# Mutations in a minibinder against bacterial 8-oxo-dGTP diphosphatase

The target is a bacterial 8-oxo-dGTP diphosphatase: MTDEQTKPVVKVVAGILCRDQKVLLARRPAGDPLAGFWEFPGGKVEPGETPQRALERELDEEFGVKVRAGDFLASRLHSYPDRTIELVVYWATIEGEIAELNAHDDVAWVSPTDLEHYPLAPADEFLKEILLVRSWGSDAIAATQEEASC

The starting binder is: QNEEKEILLELIFRMFAEFVRFFKEFREAYKNGELDEEMVQLFRELISMFEIFMKFAEKFFKKYGEDEYIEIFEEFYSLMKKLEKKALKRQ

Here is the predicted structure of the unmutated complex.
């Protein structure tokens, strides 16, 4: 027997929702295999659906809020025991306030600098450093930089 | 193949995270006026080490179609060079 891959590959989208120099994290609820871990919210991409539409649909379902997907940021594969996910990550904007928590037990708006204090789902960990670097990507070292773009 | 790609990418990002962590420390020291001449020299060595690492990582990214990470690594390199320039002027 060779080590041929037999696990399904599932396409998952996540959104980097930026507001006031912070990004939105959501905590996995009790009963979830990763309960207590935080993640960038999103969900499975359905057949025939673009990742952007999936993101907008998932966030409406999960938070009762309109989201507009923006630019592609990054993608990676991540293997769990029972499946491999293809995580595709997009910038996004939230229109309005989070009205519901239908899939998570908590949310937090977190600065890129503070991301290191949150235990992220394994597939999302690589985003910590990417987002931190992006937050530094202007003349943010200068004392007068007030509103970093996300 | 996907397993090997995933493992190597994970290792590359773990190494990247350590460089970012060191840079964060130098950046904080600079902001607080605590970056002395010896620390500036150490930081310059860190930049040289990252350049070598970045060349290696870019070969991997190109080989495996992970090209979106090239821009991120080059952006980080540029940030380190900017801080180096500012730190040298302040001395």

All structures and binding outcomes here are predictions, with no measurements behind them.

1. R27M in binder helix 1 and F76I in helix 3 replace residues resting on target W136 and V133, respectively. The pair ranks worse than the starting design, which remains the running best. Both contacts persist and I76 also reaches W136, so the contacts do not explain the decline.

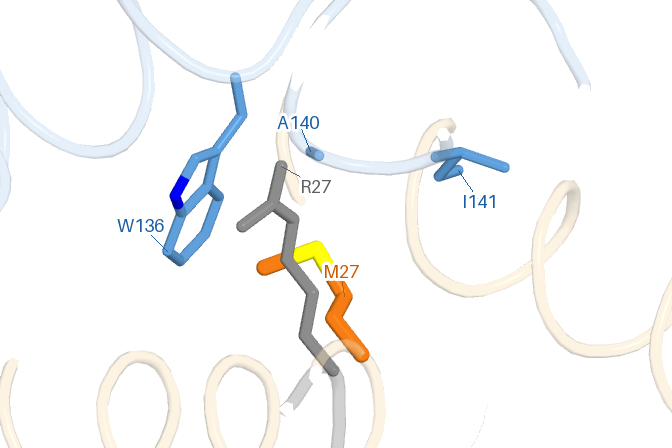
R27M beside target W136, A140 and I141, with the old side chain gray, the new one orange and target residues blue. Only one of the repeated predictions is pictured each time, with dashes for its possible hydrogen bonds; some don't hold up in repeat predictions, and the text doesn't count them.

2. F23V and R27Y alter two helix 1 residues that lie against target W136. Predicted binding is reduced. Both replacements still meet W136, now joined by binder F76. Valine may cover the indole less fully than phenylalanine, although either mutation could be responsible.

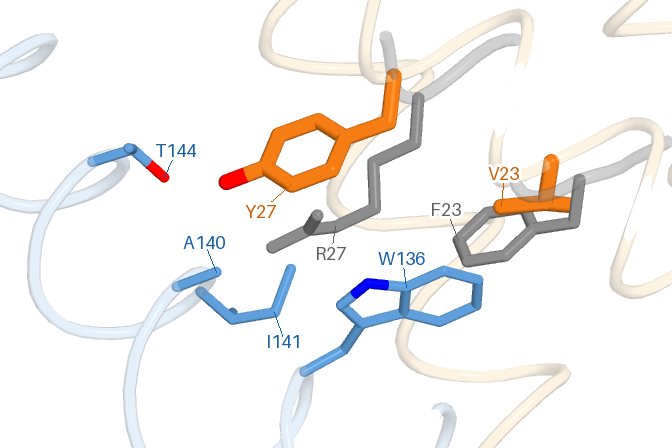
F23V and R27Y near target W136, A140 and I141.

3. F13W enlarges a helix 1 ring touching target F126 and I130, while L79I reshapes a helix 3 contact with target W136. The predicted effect is negative. W13 keeps its partners and I79 adds target V133 and G137, but binder Y69 loses I130, perhaps crowded by the larger ring.

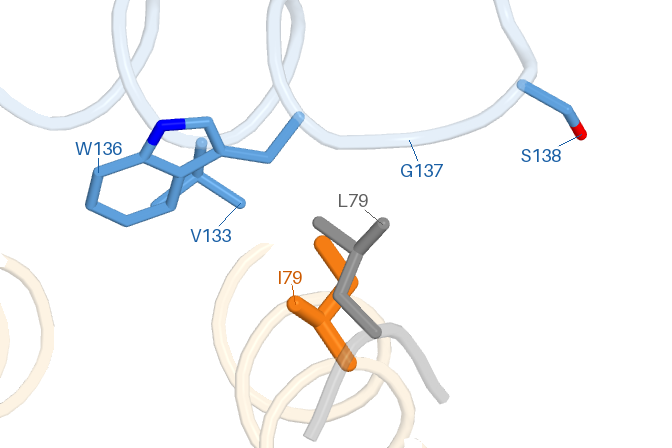
L79I near target V133, W136 and G137.

4. In helix 1, E6V replaces a glutamate that touches target H78 and hydrogen-bonds to S79, and F16D replaces a ring lying against target E129. The variant ranks far worse. No reliable binding pose emerges; lost hydrogen bonds and repulsion between D16 and E129 are both plausible causes.

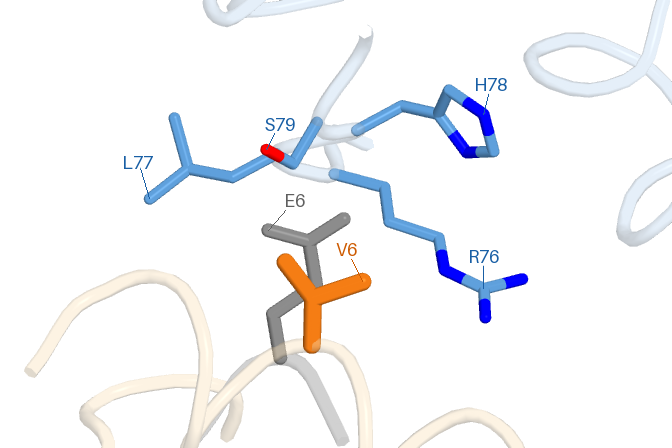
E6V near target L77, H78 and S79.

5. F16L and F23K remove the helix 1 rings that meet target E129 and W136, respectively. Predicted binding is greatly reduced. The binder cannot be placed with confidence, possibly because it needs broad, nonpolar surface at one or both positions.

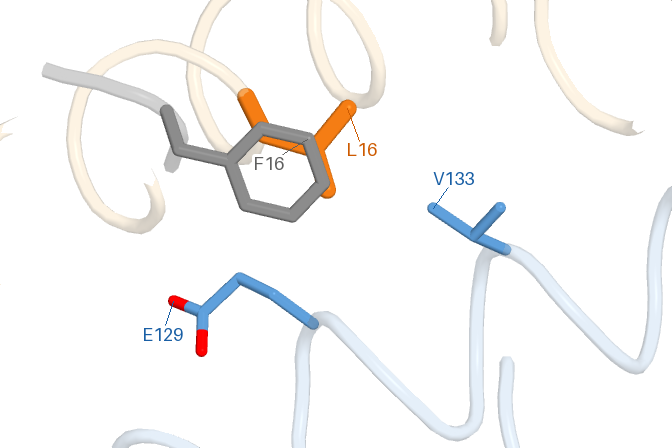
F16L near target E129 and V133.

6. A17S adds a hydroxyl where helix 1 touches target E129, and K86Y replaces a helix 3 lysine that only grazes target I141. The pair comes out behind in the prediction. S17 hydrogen-bonds to E129, binder Y86 and K82 contact I141, and binder E68 reaches target A74. These gains leave the decline unexplained.

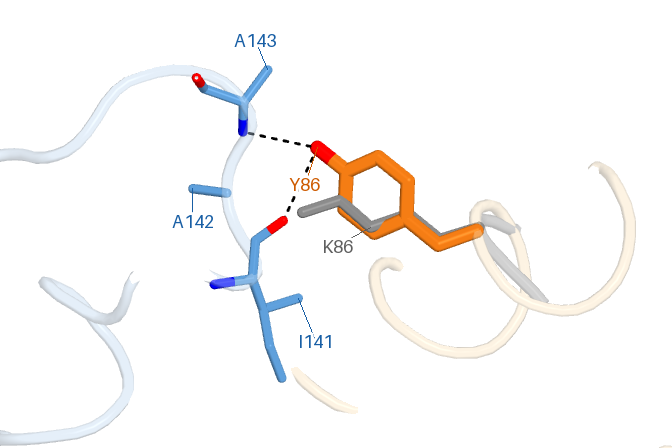
K86Y near target I141, A142 and A143.

7. In helix 3, E75P and F76L change two residues touching target V133; E75 also forms a salt bridge with target R134. The modelled interaction gets much weaker. No dependable pose remains. Proline lacks a backbone amide hydrogen and probably disturbs the helix, though F76L may contribute.

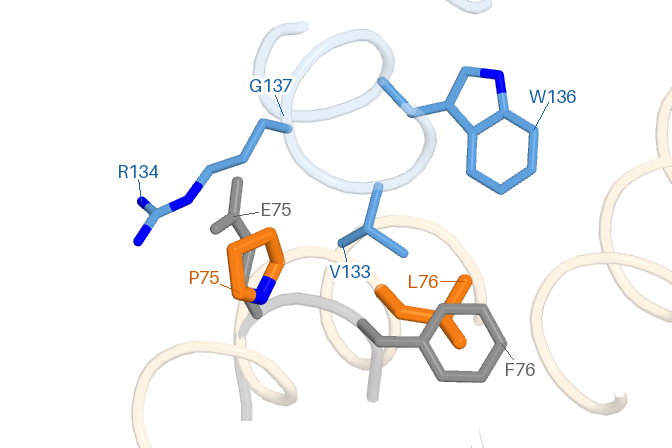
E75P and F76L, overlaid on the earlier pose, near target V133, R134 and W136.

8. N2E changes a helix 1 residue that brushes target L77, while E75S shortens the side chain meeting target V133 and R134. The predicted effect is strongly negative. The binder's placement is uncertain. Serine may be too small to cover V133, but the added charge at position 2 cannot be excluded as a cause.

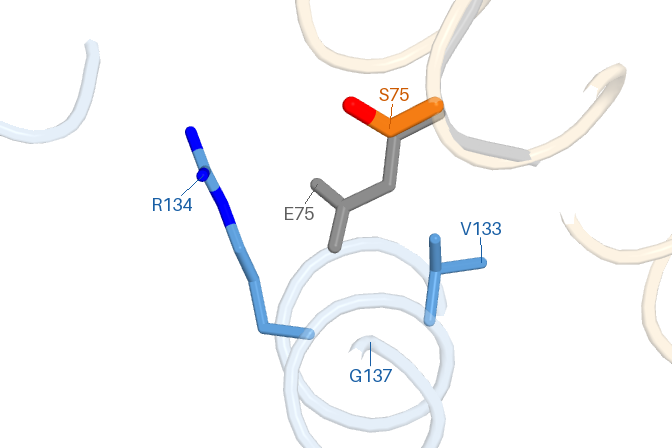
E75S, overlaid on the earlier pose, near target V133, R134 and G137.

9. E68Q neutralizes a helix 3 residue that touches target F72 and hydrogen-bonds to S75, and L79K replaces the leucine against target W136. The variant falls far behind in the prediction. Its pose is unresolved; placing a charged lysine in a nonpolar patch is one likely cost.

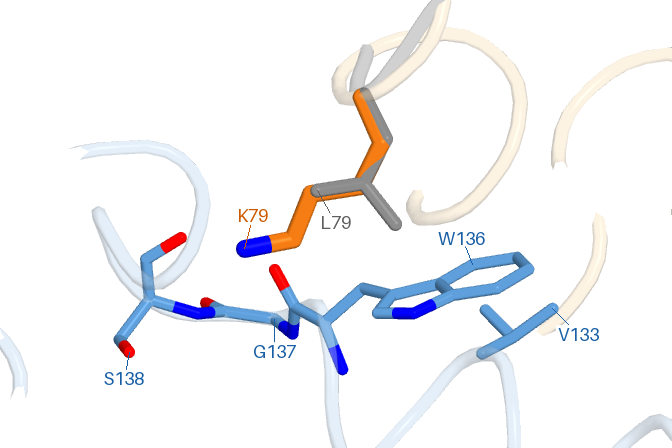
L79K, overlaid on the earlier pose, near target V133 and W136.

10. F16M and R27T alter the helix 1 contacts with target E129 and W136, respectively. Predicted binding is sharply reduced. No trustworthy arrangement is found. Flexible methionine may substitute poorly for a ring, while short, β-branched threonine may lose reach and destabilize the helix.

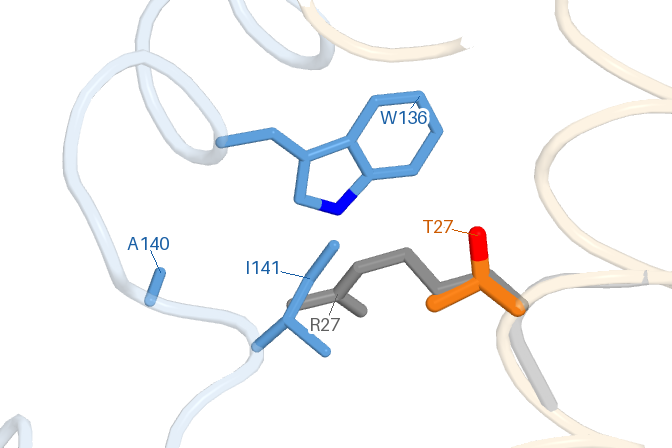
R27T, overlaid on the earlier pose, near target W136 and A140.

11. E10P replaces the helix 1 glutamate that forms a salt bridge with target R76, and E66K reverses the charge of a loop residue skimming target S75. The pair ranks far worse. The complex is poorly defined, plausibly because proline both removes the charge pair and distorts the helix, although its effect is not isolated.

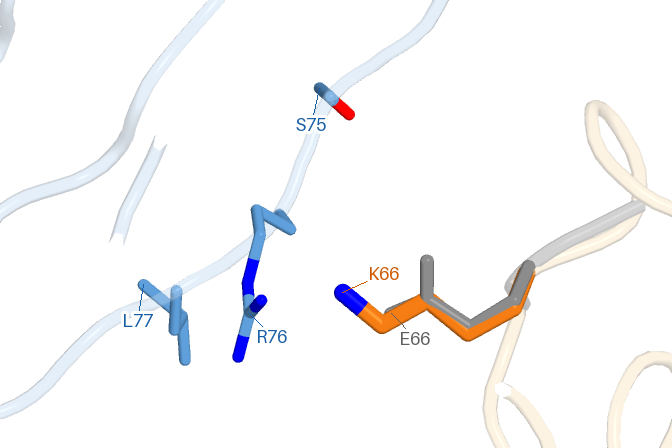
E66K, overlaid on the earlier pose, near target S75 and R76.

12. F16H and F23K put polar side chains where phenylalanines meet target E129 and W136. The modelled interaction becomes much weaker. As in trial 5, which shares F23K, there is no reliable pose. Lost nonpolar packing could explain both results, but both also change position 16.

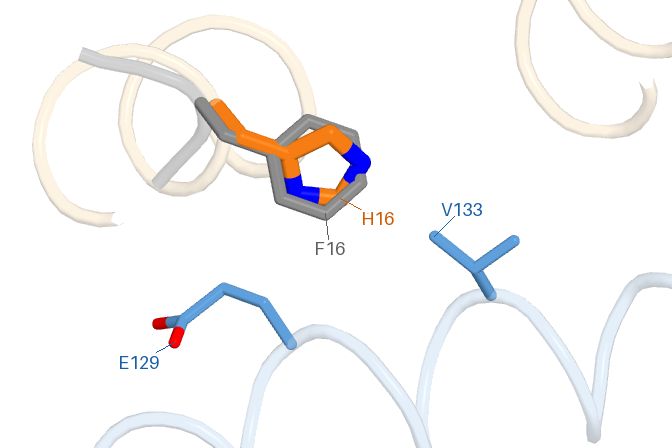
F16H, overlaid on the earlier pose, near target E129 and V133.

13. F13E replaces the ring against target F126 and I130, while E75D shortens the acid meeting target V133 and R134. The predicted effect is negative. E13 keeps F126 and pairs with target R76 in place of binder E10, while D75 merely grazes R134. Binder Y69 loses I130 and its hydrogen bond to target S75. New contacts from binder K24 and E68 to target T113 and A74 apparently cannot offset the lost packing.

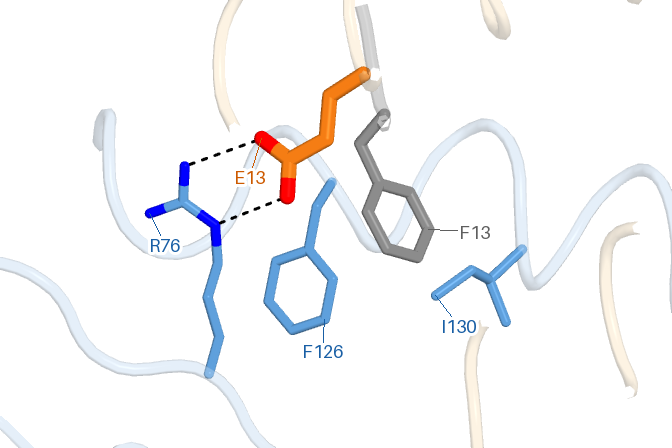
F13E near target R76, F126 and I130.

14. N2Y enlarges the residue brushing target L77, and F16H replaces the phenylalanine against target E129. The variant ranks far worse. Y2 settles against L77, but H16 scarcely reaches E129; binder F13 and Y69 lose target I130, and binder E75 loses target V133. Every variant lacking F16 fares very poorly, suggesting that it helps seat the interface, although it is never changed alone.

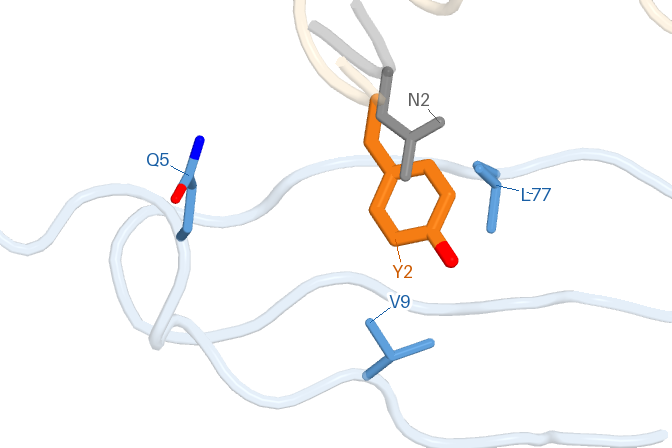
N2Y near target Q5, V9 and L77.

15. In helix 3, E75L replaces the glutamate that touches target V133 and pairs with R134, while K86E reverses a charge at the edge of target I141. Predicted binding is improved, and both mutations enter the running best. L75 lies against target V133, R134 and G137, binder I72 gains R134, and binder L79 gains G137. E86 makes no lasting target contact. Closer nonpolar packing probably outweighs the lost salt bridge, though K86E may contribute.

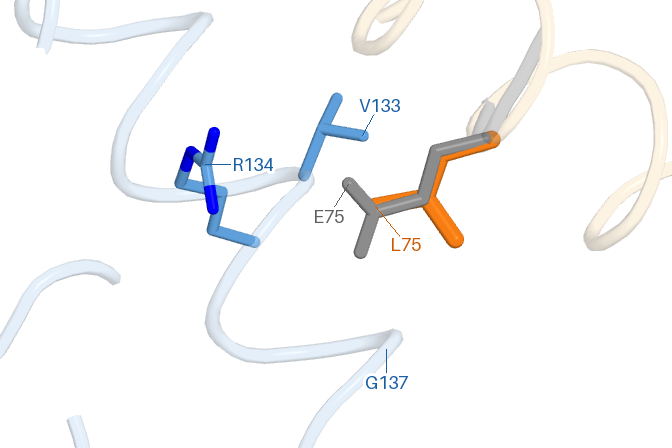
E75L near target V133, R134 and G137.

16. L9F enlarges a helix 1 residue that just reaches target R76, and E68Y replaces the glutamate touching target F72 and hydrogen-bonding to S75. The pair comes out ahead in the prediction and joins the running best. F9 rests on target R76 and F126, and Y68 on target F72 and A74. The added aromatic surface seems to outweigh losing the hydrogen bonds from position 68 and a contact between binder V20 and target V133.

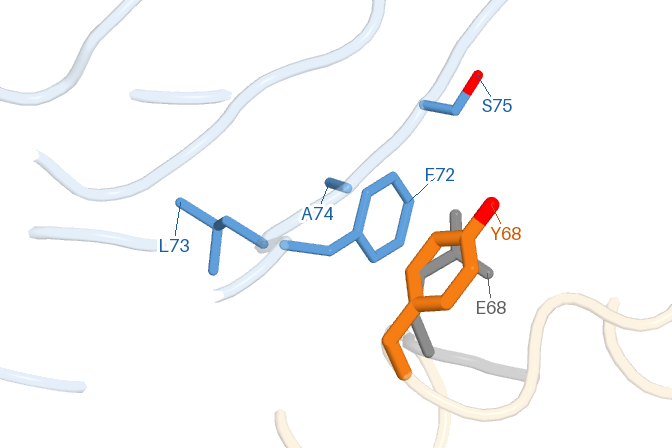
E68Y near target F72, A74 and S75.

17. Q1S changes the binder's first residue, which has no persistent target partner, and F9L removes the ring against target R76 and F126. The variant ranks worse than the running best. L9 only brushes R76, although binder Y68 gains a hydrogen bond to the backbone of target S75. Since S1 also stays clear of the target, the lost ring is the likelier cause.

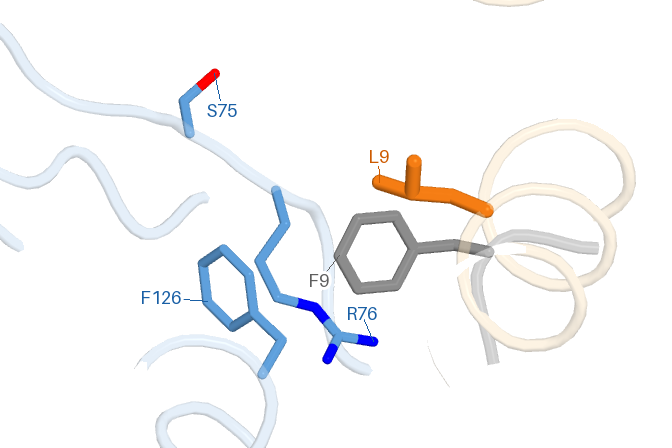
F9L near target S75, R76 and F126.

18. F9L and F13M remove neighbouring helix 1 rings that together cover target R76, F126 and I130. The modelled interaction gets weaker, so neither is kept. L9 retains R76, M13 retains I130, and binder V20 regains target V133. Neither replacement reaches F126, which probably accounts for the decline.

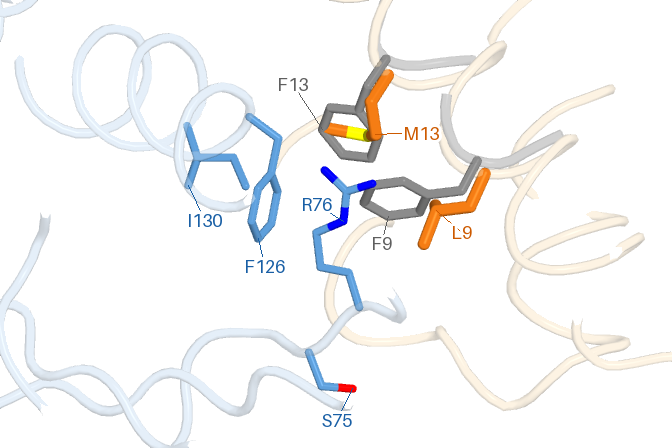
F9L and F13M near target R76, F126 and I130.

The best design overall comes from trial 16, carries L9F, E68Y, E75L and K86E, and ranks far better than the start, with a confidently predicted interface: QNEEKEILFELIFRMFAEFVRFFKEFREAYKNGELDEEMVQLFRELISMFEIFMKFAEKFFKKYGEDYYIEIFELFYSLMKKLEKEALKRQ

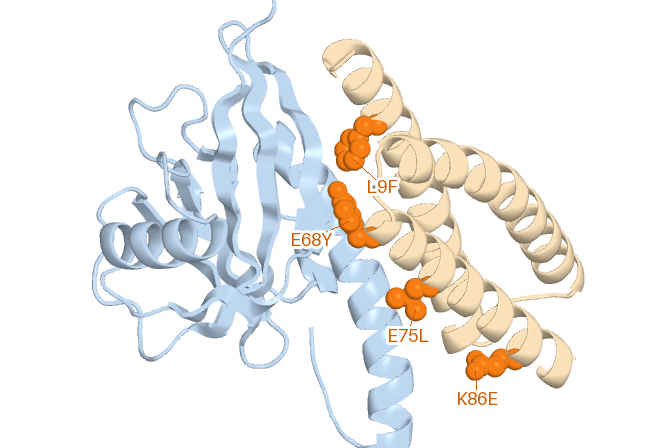
The final complex, with the target pale blue, the binder pale orange, and L9F, E68Y, E75L and K86E as orange spheres.

The predictions favor broad nonpolar and aromatic packing from binder helices 1 and 3, although paired mutations leave individual contributions uncertain. Rings at binder positions 9, 13 and 69 cover the patch around target F126 and I130, binder F16 lies against target E129, and binder Y68 meets target F72 and A74. Binder V20, F23, L79 and the long side chains of K24 and R27 surround target W136. Binder I72, L75 and F76 cover the stretch around target V133 and R134, where leucine appears preferable to an acid at position 75. The retained polar anchors are binder E6, hydrogen-bonded to target S79, and binder E10 and K24, paired with target R76 and E116.

The predictions disfavor variants with proline in either helix, replacements for binder F13, F16, F23 or R27, a lysine at position 79, or a short polar residue at 75. Extra peripheral contacts are not enough; the favored designs extend the nonpolar packing while preserving the central rings.